Side-chain edits in a minibinder against a Gfo/Idh/MocA-like oxidoreductase domain

The binder covers a largely nonpolar surface formed by several β-strands of the target, bordered by a helix and by loops that carry charged and polar groups. The target is a Gfo/Idh/MocA-like oxidoreductase N-terminal domain-containing protein from Mesangiospermae. All structures and binding outcomes here are computational estimates, and none has been measured.

Target sequence: MADETKVRFGIVGCAQISIKLCKALSKAPNATLIAIGSRSLEKATAFATEQGLLEVVRVYGSYEAVLEDDEVDAVYIPLPTALHATWAVKAAKRGKHVLLEKPVAMNVAELDRILEACEVNGVQFMDGTMWVHHPRTKKMKEALSDEQRFGQLKW

Starting binder sequence: HRSARRRAIERQVRLSFAVLALAEIFEDQVELSDDELRRAVDEIVEAVRETGDDGLPDRVADAVYDIYAGLNEDDARRFVELFDERLAAQ

The 90-residue helical binder meets the target mainly through its first helix, with further contacts from the following loop and the second and third helices. Each candidate is made from the best design so far, called the incumbent, and compared with it. Edits are carried forward only when a candidate becomes the incumbent.

The model suggests that E43L leaves affinity lower than in the starting design. Binder E43, in the second helix, rests against target M130. Leucine might seem a natural partner for methionine, but the candidate cannot be placed reliably on the target, so no new contacts are available to explain the loss.

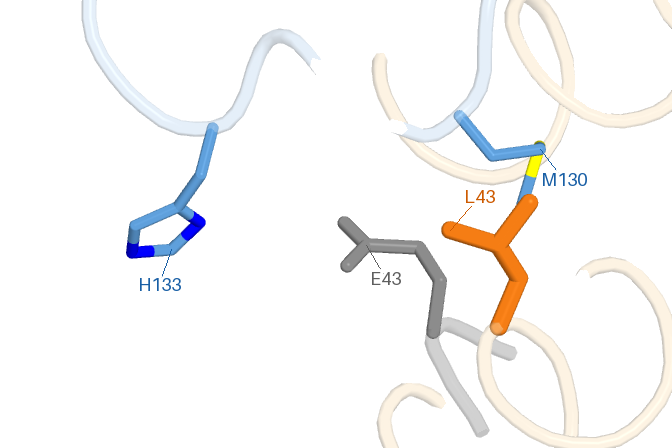
E43L overlaid on the incumbent's pose near target M130 and H133, with the old side chain gray, the new one orange and target residues blue. These views use one predicted model apiece and draw its polar contacts as dashes; the text counts only contacts that most of the models share.

With A18K+A40V, predicted binding comes out about equal to the incumbent's. In the binder's first helix, A18 only grazes target M126 and M130, whereas K18 lies against M126. In its second helix, position 40 trades target M130 for W131. Elsewhere, binder E10 loses a backbone hydrogen bond to target Q124, and binder R14 stops packing against target H133. Gains and losses may cancel, and neither edit is kept.

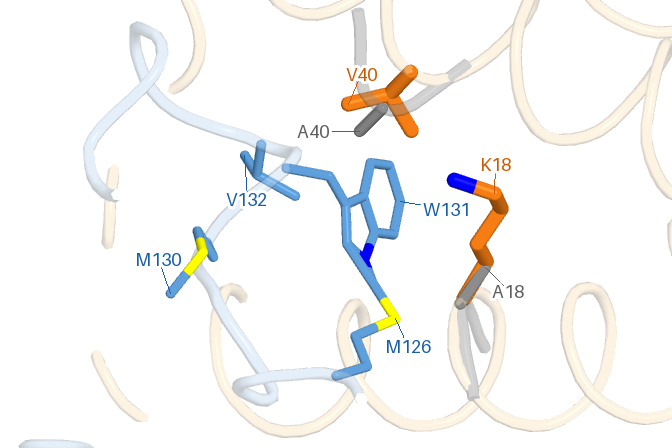
A18K+A40V with target M126, M130, W131 and V132.

Once S16Q+V60I is introduced, the modelled interaction weakens. Binder S16, in the first helix, touches target F9 and hydrogen-bonds to N30, while binder V60, in the third, just brushes target P29. No dependable arrangement emerges for the candidate. Glutamine may be too long for the space serine occupies, although the two edits cannot be separated.

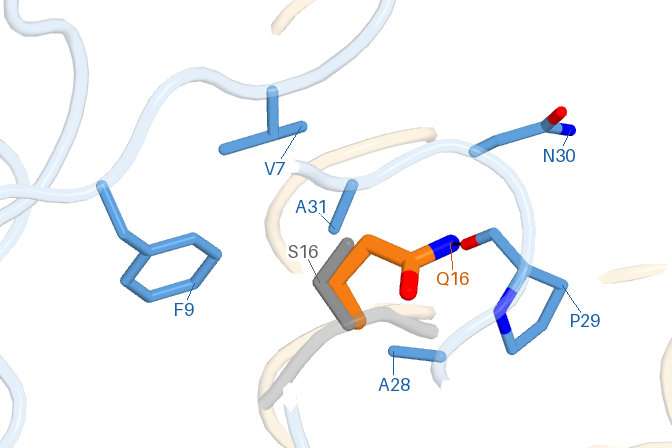
S16Q with target V7, F9, P29 and N30.

The model suggests that I9T lowers affinity. Binder I9, early in the first helix, sits against target T5, V7 and D73. Threonine retains the branched shape but is smaller and more polar, so it probably covers this patch less well. Its own contacts are uncertain.

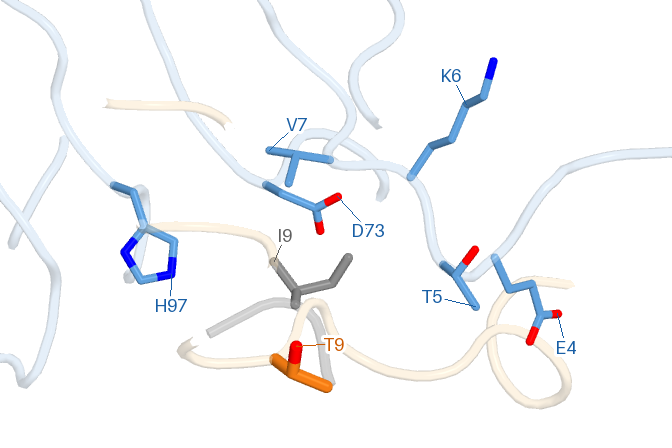
I9T overlaid on the incumbent's pose near target T5, V7 and D73.

With L20S, computed binding is far weaker than for the incumbent. Binder L20 reaches from the first helix into a hydrophobic pocket between target strand residues F9 and L99 and helix residues L21, A24 and L25. The candidate has no well-defined placement, plausibly because serine leaves the pocket unfilled and brings a hydroxyl into nonpolar surroundings.

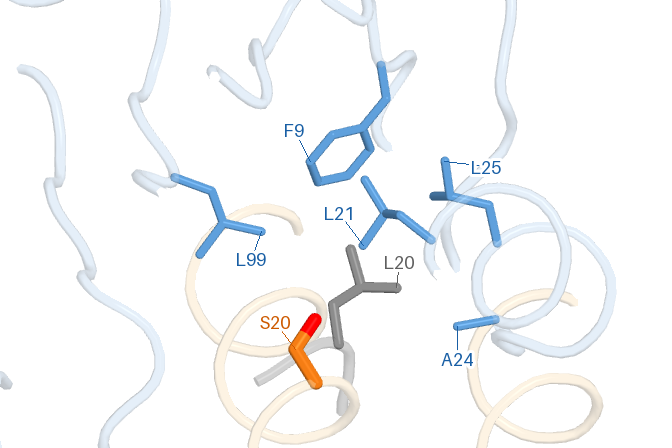
L20S overlaid on the incumbent's pose among target F9, L21, A24, L25 and L99.

Once F17R is introduced, the predicted interaction weakens sharply. Binder F17, in the first helix, lies on the target's sheet among F9, A74, H97, V98, L99, Q124 and M126. Arginine would replace a broad aromatic surface with a charge that is costly to bury, a likely reason why no convincing complex is obtained.

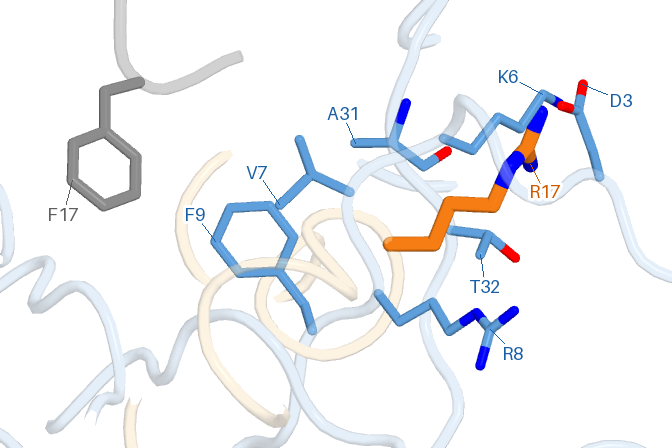
F17R overlaid on the incumbent's pose, with target K6, V7, R8 and F9.

The model suggests that S16P+I25S leaves affinity lower than before. Binder S16 contacts target F9 and N30, while binder I25, at the end of the same helix, only skims target G128 and T129. The candidate's position is unresolved. Proline removes the serine hydroxyl and tends to distort helices, but a contribution from I25S cannot be excluded.

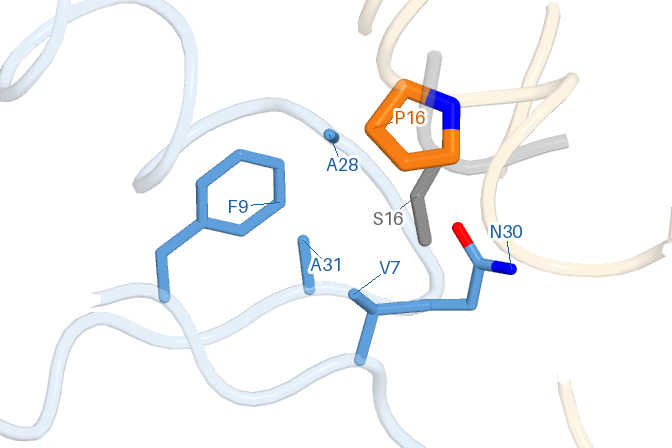
S16P with target V7, F9, A28, N30 and A31.

With E27R, binding is expected to be weaker than for the incumbent. Binder E27, in the loop after the first helix, leans on target K20 and shares a backbone hydrogen bond with it. Reversing the charge beside a lysine may introduce repulsion, although the new complex is too uncertain to show this.

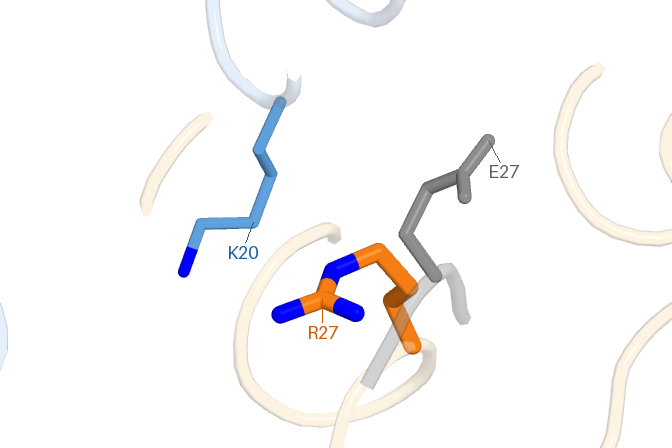
E27R with target K20.

Once F17P+A18S is introduced, the computed interaction weakens greatly. Binder F17 covers the sheet around target F9 and L99, whereas binder A18 hardly reaches target M126 and M130. No reliable contacts can be assigned afterward. Loss of the aromatic ring would account for both this result and that of F17R, though helix distortion by proline and the added serine may also matter.

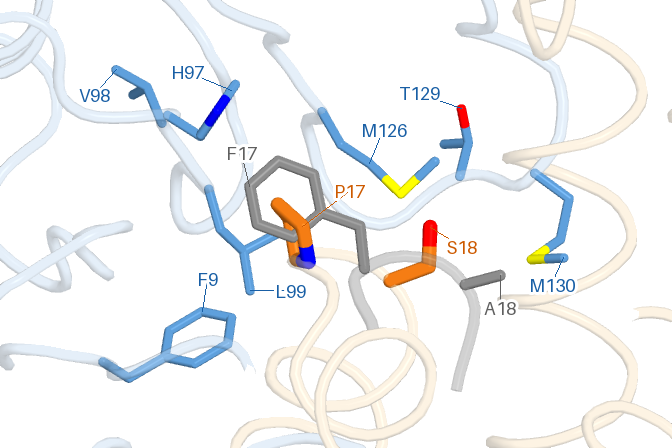
F17P+A18S overlaid on the incumbent's pose near target F9, L99, M126 and M130.

The model suggests that R5V+R6T reduces affinity. Near the start of the first helix, binder R5 forms a salt bridge with target D73 and a hydrogen bond to the backbone of target E4, despite the like charge of target R8 nearby. Binder R6 makes only glancing contact around target G122. The candidate's placement is doubtful. Valine can make neither of the R5 bonds, which may explain part of the combined loss.

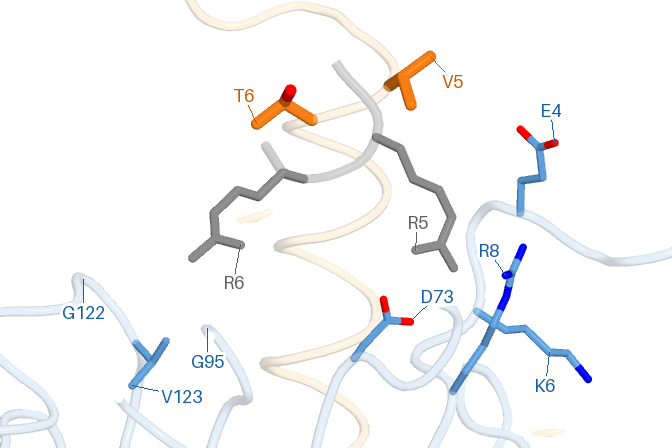
R5V+R6T overlaid on the incumbent's pose near target E4, R8, D73 and G122.

With R5K, predicted binding comes out far weaker than for the incumbent. Lysine preserves the charge, yet yields no trustworthy complex. Linking target D73 to the E4 backbone may therefore depend on arginine's reach and multiple hydrogen-bond donors. The contacts do not explain why this conservative edit fares worse than R5V+R6T.

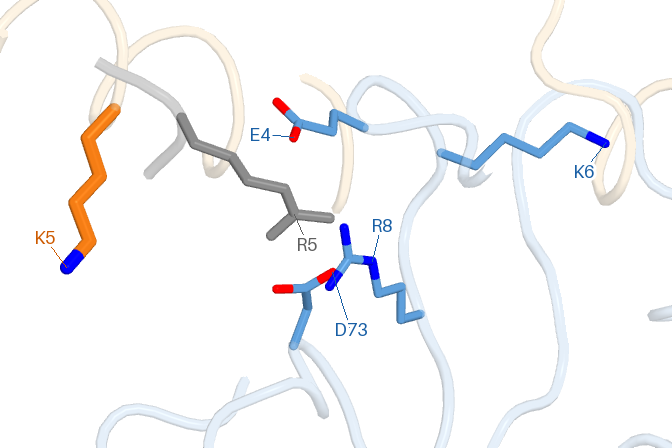
R5K overlaid on the incumbent's pose near target E4, K6, R8 and D73.

Once A23K is introduced, the modelled interaction becomes much weaker. Binder A23, late in the first helix, scarcely touches target A24, and the candidate finds no clear position. A long, positive side chain may be crowded or repelled in a region flanked by target K20 and K102. The starting design remains the incumbent.

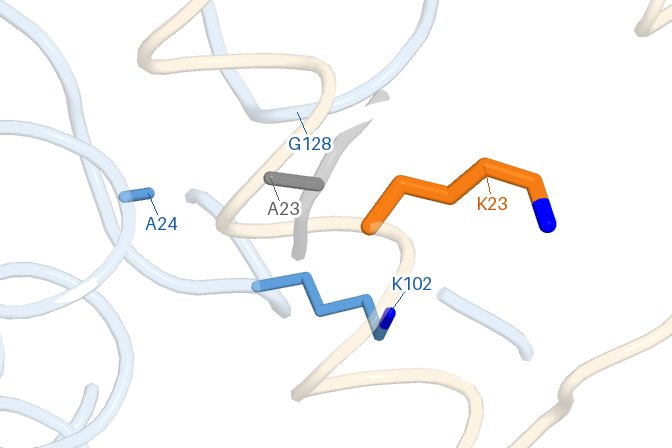
A23K overlaid on the incumbent's pose near target A24, K102 and G128.

The model suggests that D66E leaves affinity higher than before. Binder D66, in the third helix, has a backbone hydrogen bond with target K27, whereas E66 forms a salt bridge with that lysine, presumably helped by its extra methylene group. Binder I67 also gains contact with target A24, while binder R14 and A40 stop packing against target H133 and M130, respectively. This candidate becomes the incumbent.

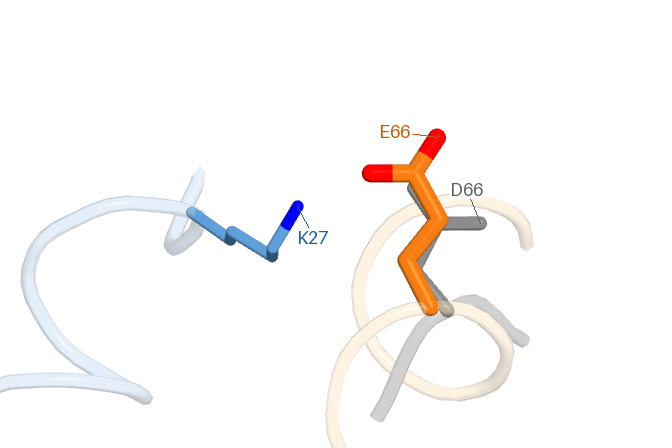
D66E with target K27.

With E24M, computed binding comes out stronger than for the incumbent. Binder E24, near the end of the first helix, touches target K102 but lies close to the like charge of target E101. Methionine instead nestles against target L21, Y76 and L99, and binder I25 gains contact with target T129. The edit probably both relieves repulsion and extends the hydrophobic interface. The incumbent now carries E24M+D66E.

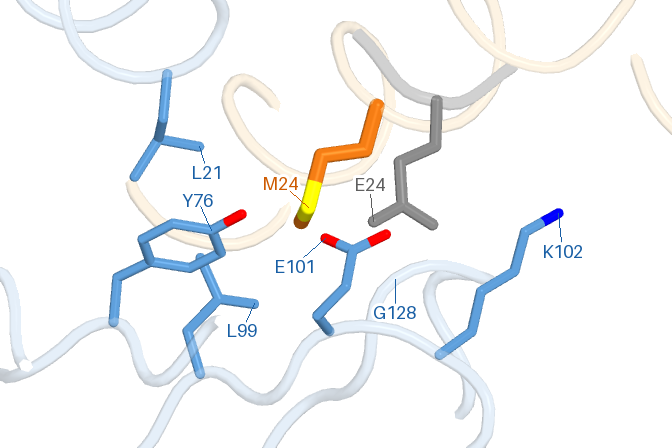
E24M with target L21, Y76, L99, E101 and K102.

Once R59Y is introduced, the predicted interaction weakens sharply. Binder R59, in the third helix, rests on target P29 and hydrogen-bonds to its backbone. Tyrosine touches target P29 and N30 but lacks that bond. Hydrogen bonds from binder Q12 to target N30 and from binder E10 to target Q124 also disappear. New contacts with target K20 and A24 apparently do not compensate, and the edit is dropped.

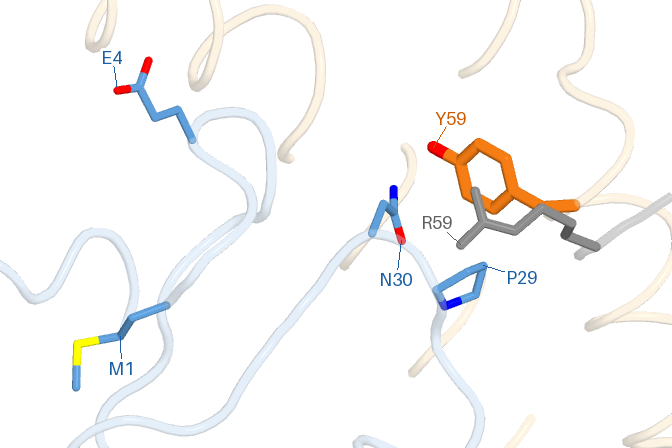
R59Y with target M1, E4, P29 and N30.

The model suggests that V13N+R14E leaves affinity far lower than before. In the first helix, binder V13 fits against target V7, H97 and Q124, while binder R14 now only brushes target Q124 and M126. The candidate's binding geometry is uncertain. A polar amide may suit the valine site poorly, but its effect cannot be separated from the neighbouring charge reversal.

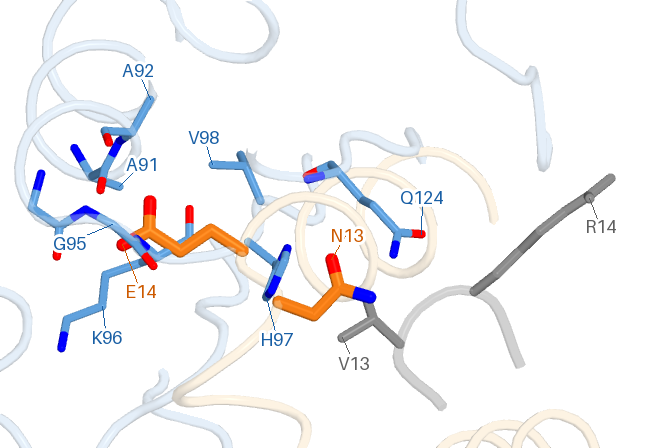
V13N+R14E overlaid on the incumbent's pose, with target K96, H97, V98 and Q124.

With V13L, binding is predicted to be weaker than for the incumbent. Leucine meets the same target residues, V7, H97 and Q124. Binder R6 and R14 gain contacts with target G122 and V132, respectively, but binder E10 loses its backbone hydrogen bond to target Q124, and binder I25 leaves target T129. The extra bulk may shift the helix, suggesting that size matters here even among nonpolar residues.

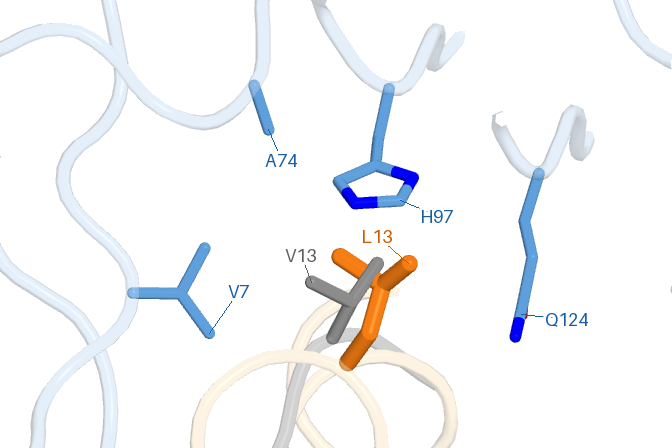
V13L with target V7, A74, H97 and Q124.

Once Q12H+L82A is introduced, the modelled interaction strengthens. In the first helix, binder H12 preserves the hydrogen bonding of Q12 to target N30. Binder position 82, in the fourth helix, has no consistent target contact before or after. Elsewhere, binder A23 gains packing and a backbone hydrogen bond with target K20, and binder M24 reaches target E101. Binder E27 stops packing against target K20, and binder E66 loses its salt bridge to target K27. The gain may reflect a resettling of the interface, but neither edit can be credited alone. Both are carried forward.

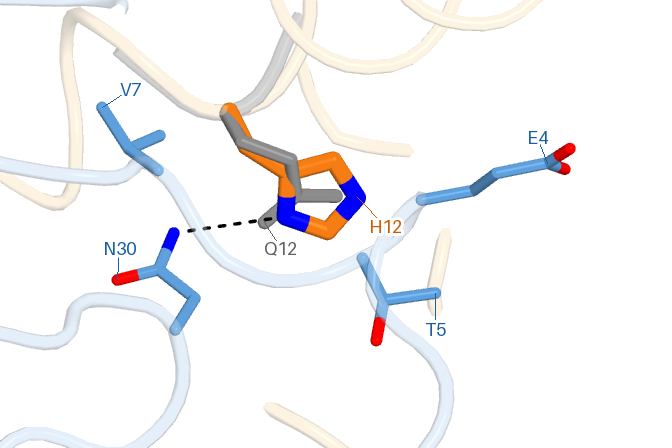
Q12H with target E4, T5, V7 and N30.

The best design overall carries Q12H+E24M+D66E+L82A. It is predicted to bind far better than the starting design, and its interface is modelled with confidence.

Final binder sequence: HRSARRRAIERHVRLSFAVLALAMIFEDQVELSDDELRRAVDEIVEAVRETGDDGLPDRVADAVYEIYAGLNEDDARRFVEAFDERLAAQ

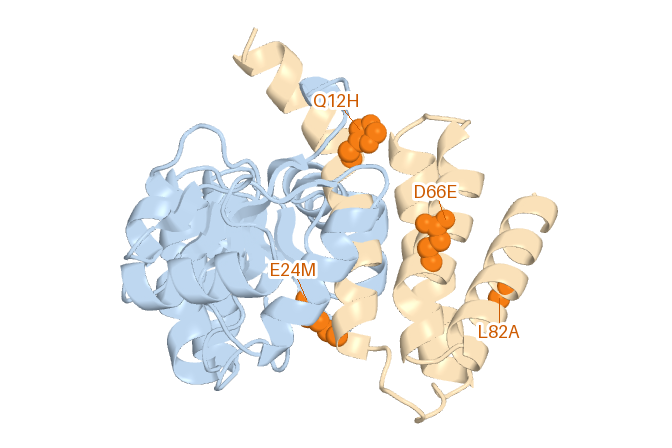
The whole final complex, with the target pale blue, the binder pale orange and side chains that differ from the start as orange spheres.

Against this target, the predictions favor a helix that lays a hydrophobic face along the sheet. Its centre is an aromatic residue at binder position 17, over target F9, L99 and M126, and a large aliphatic residue at position 20, between the sheet and the target helix. Isoleucine at binder position 9 and a compact valine at 13 continue this face toward target V7. In the other direction, methionine at binder position 24 reaches target Y76 and L99 and is preferred to an acid beside target E101.

Around this core, the predictions favor specific polar partners: arginine at binder position 5 for target D73, where lysine is no substitute, and a hydrogen-bonding residue such as histidine or glutamine at 12 for target N30. Glutamate is preferred to aspartate at binder position 66, near target K27, although the salt bridge does not persist in the final design. Binder E27, E43 and R59 each fare better than the one replacement tried, and small residues appear to suit positions 23 and 16, the latter judged only from paired edits. The changes to avoid, on these predictions, are polar or charged residues on the hydrophobic face, extra bulk at binder position 13, proline within the first helix, and new positive charge near target K20 and K102.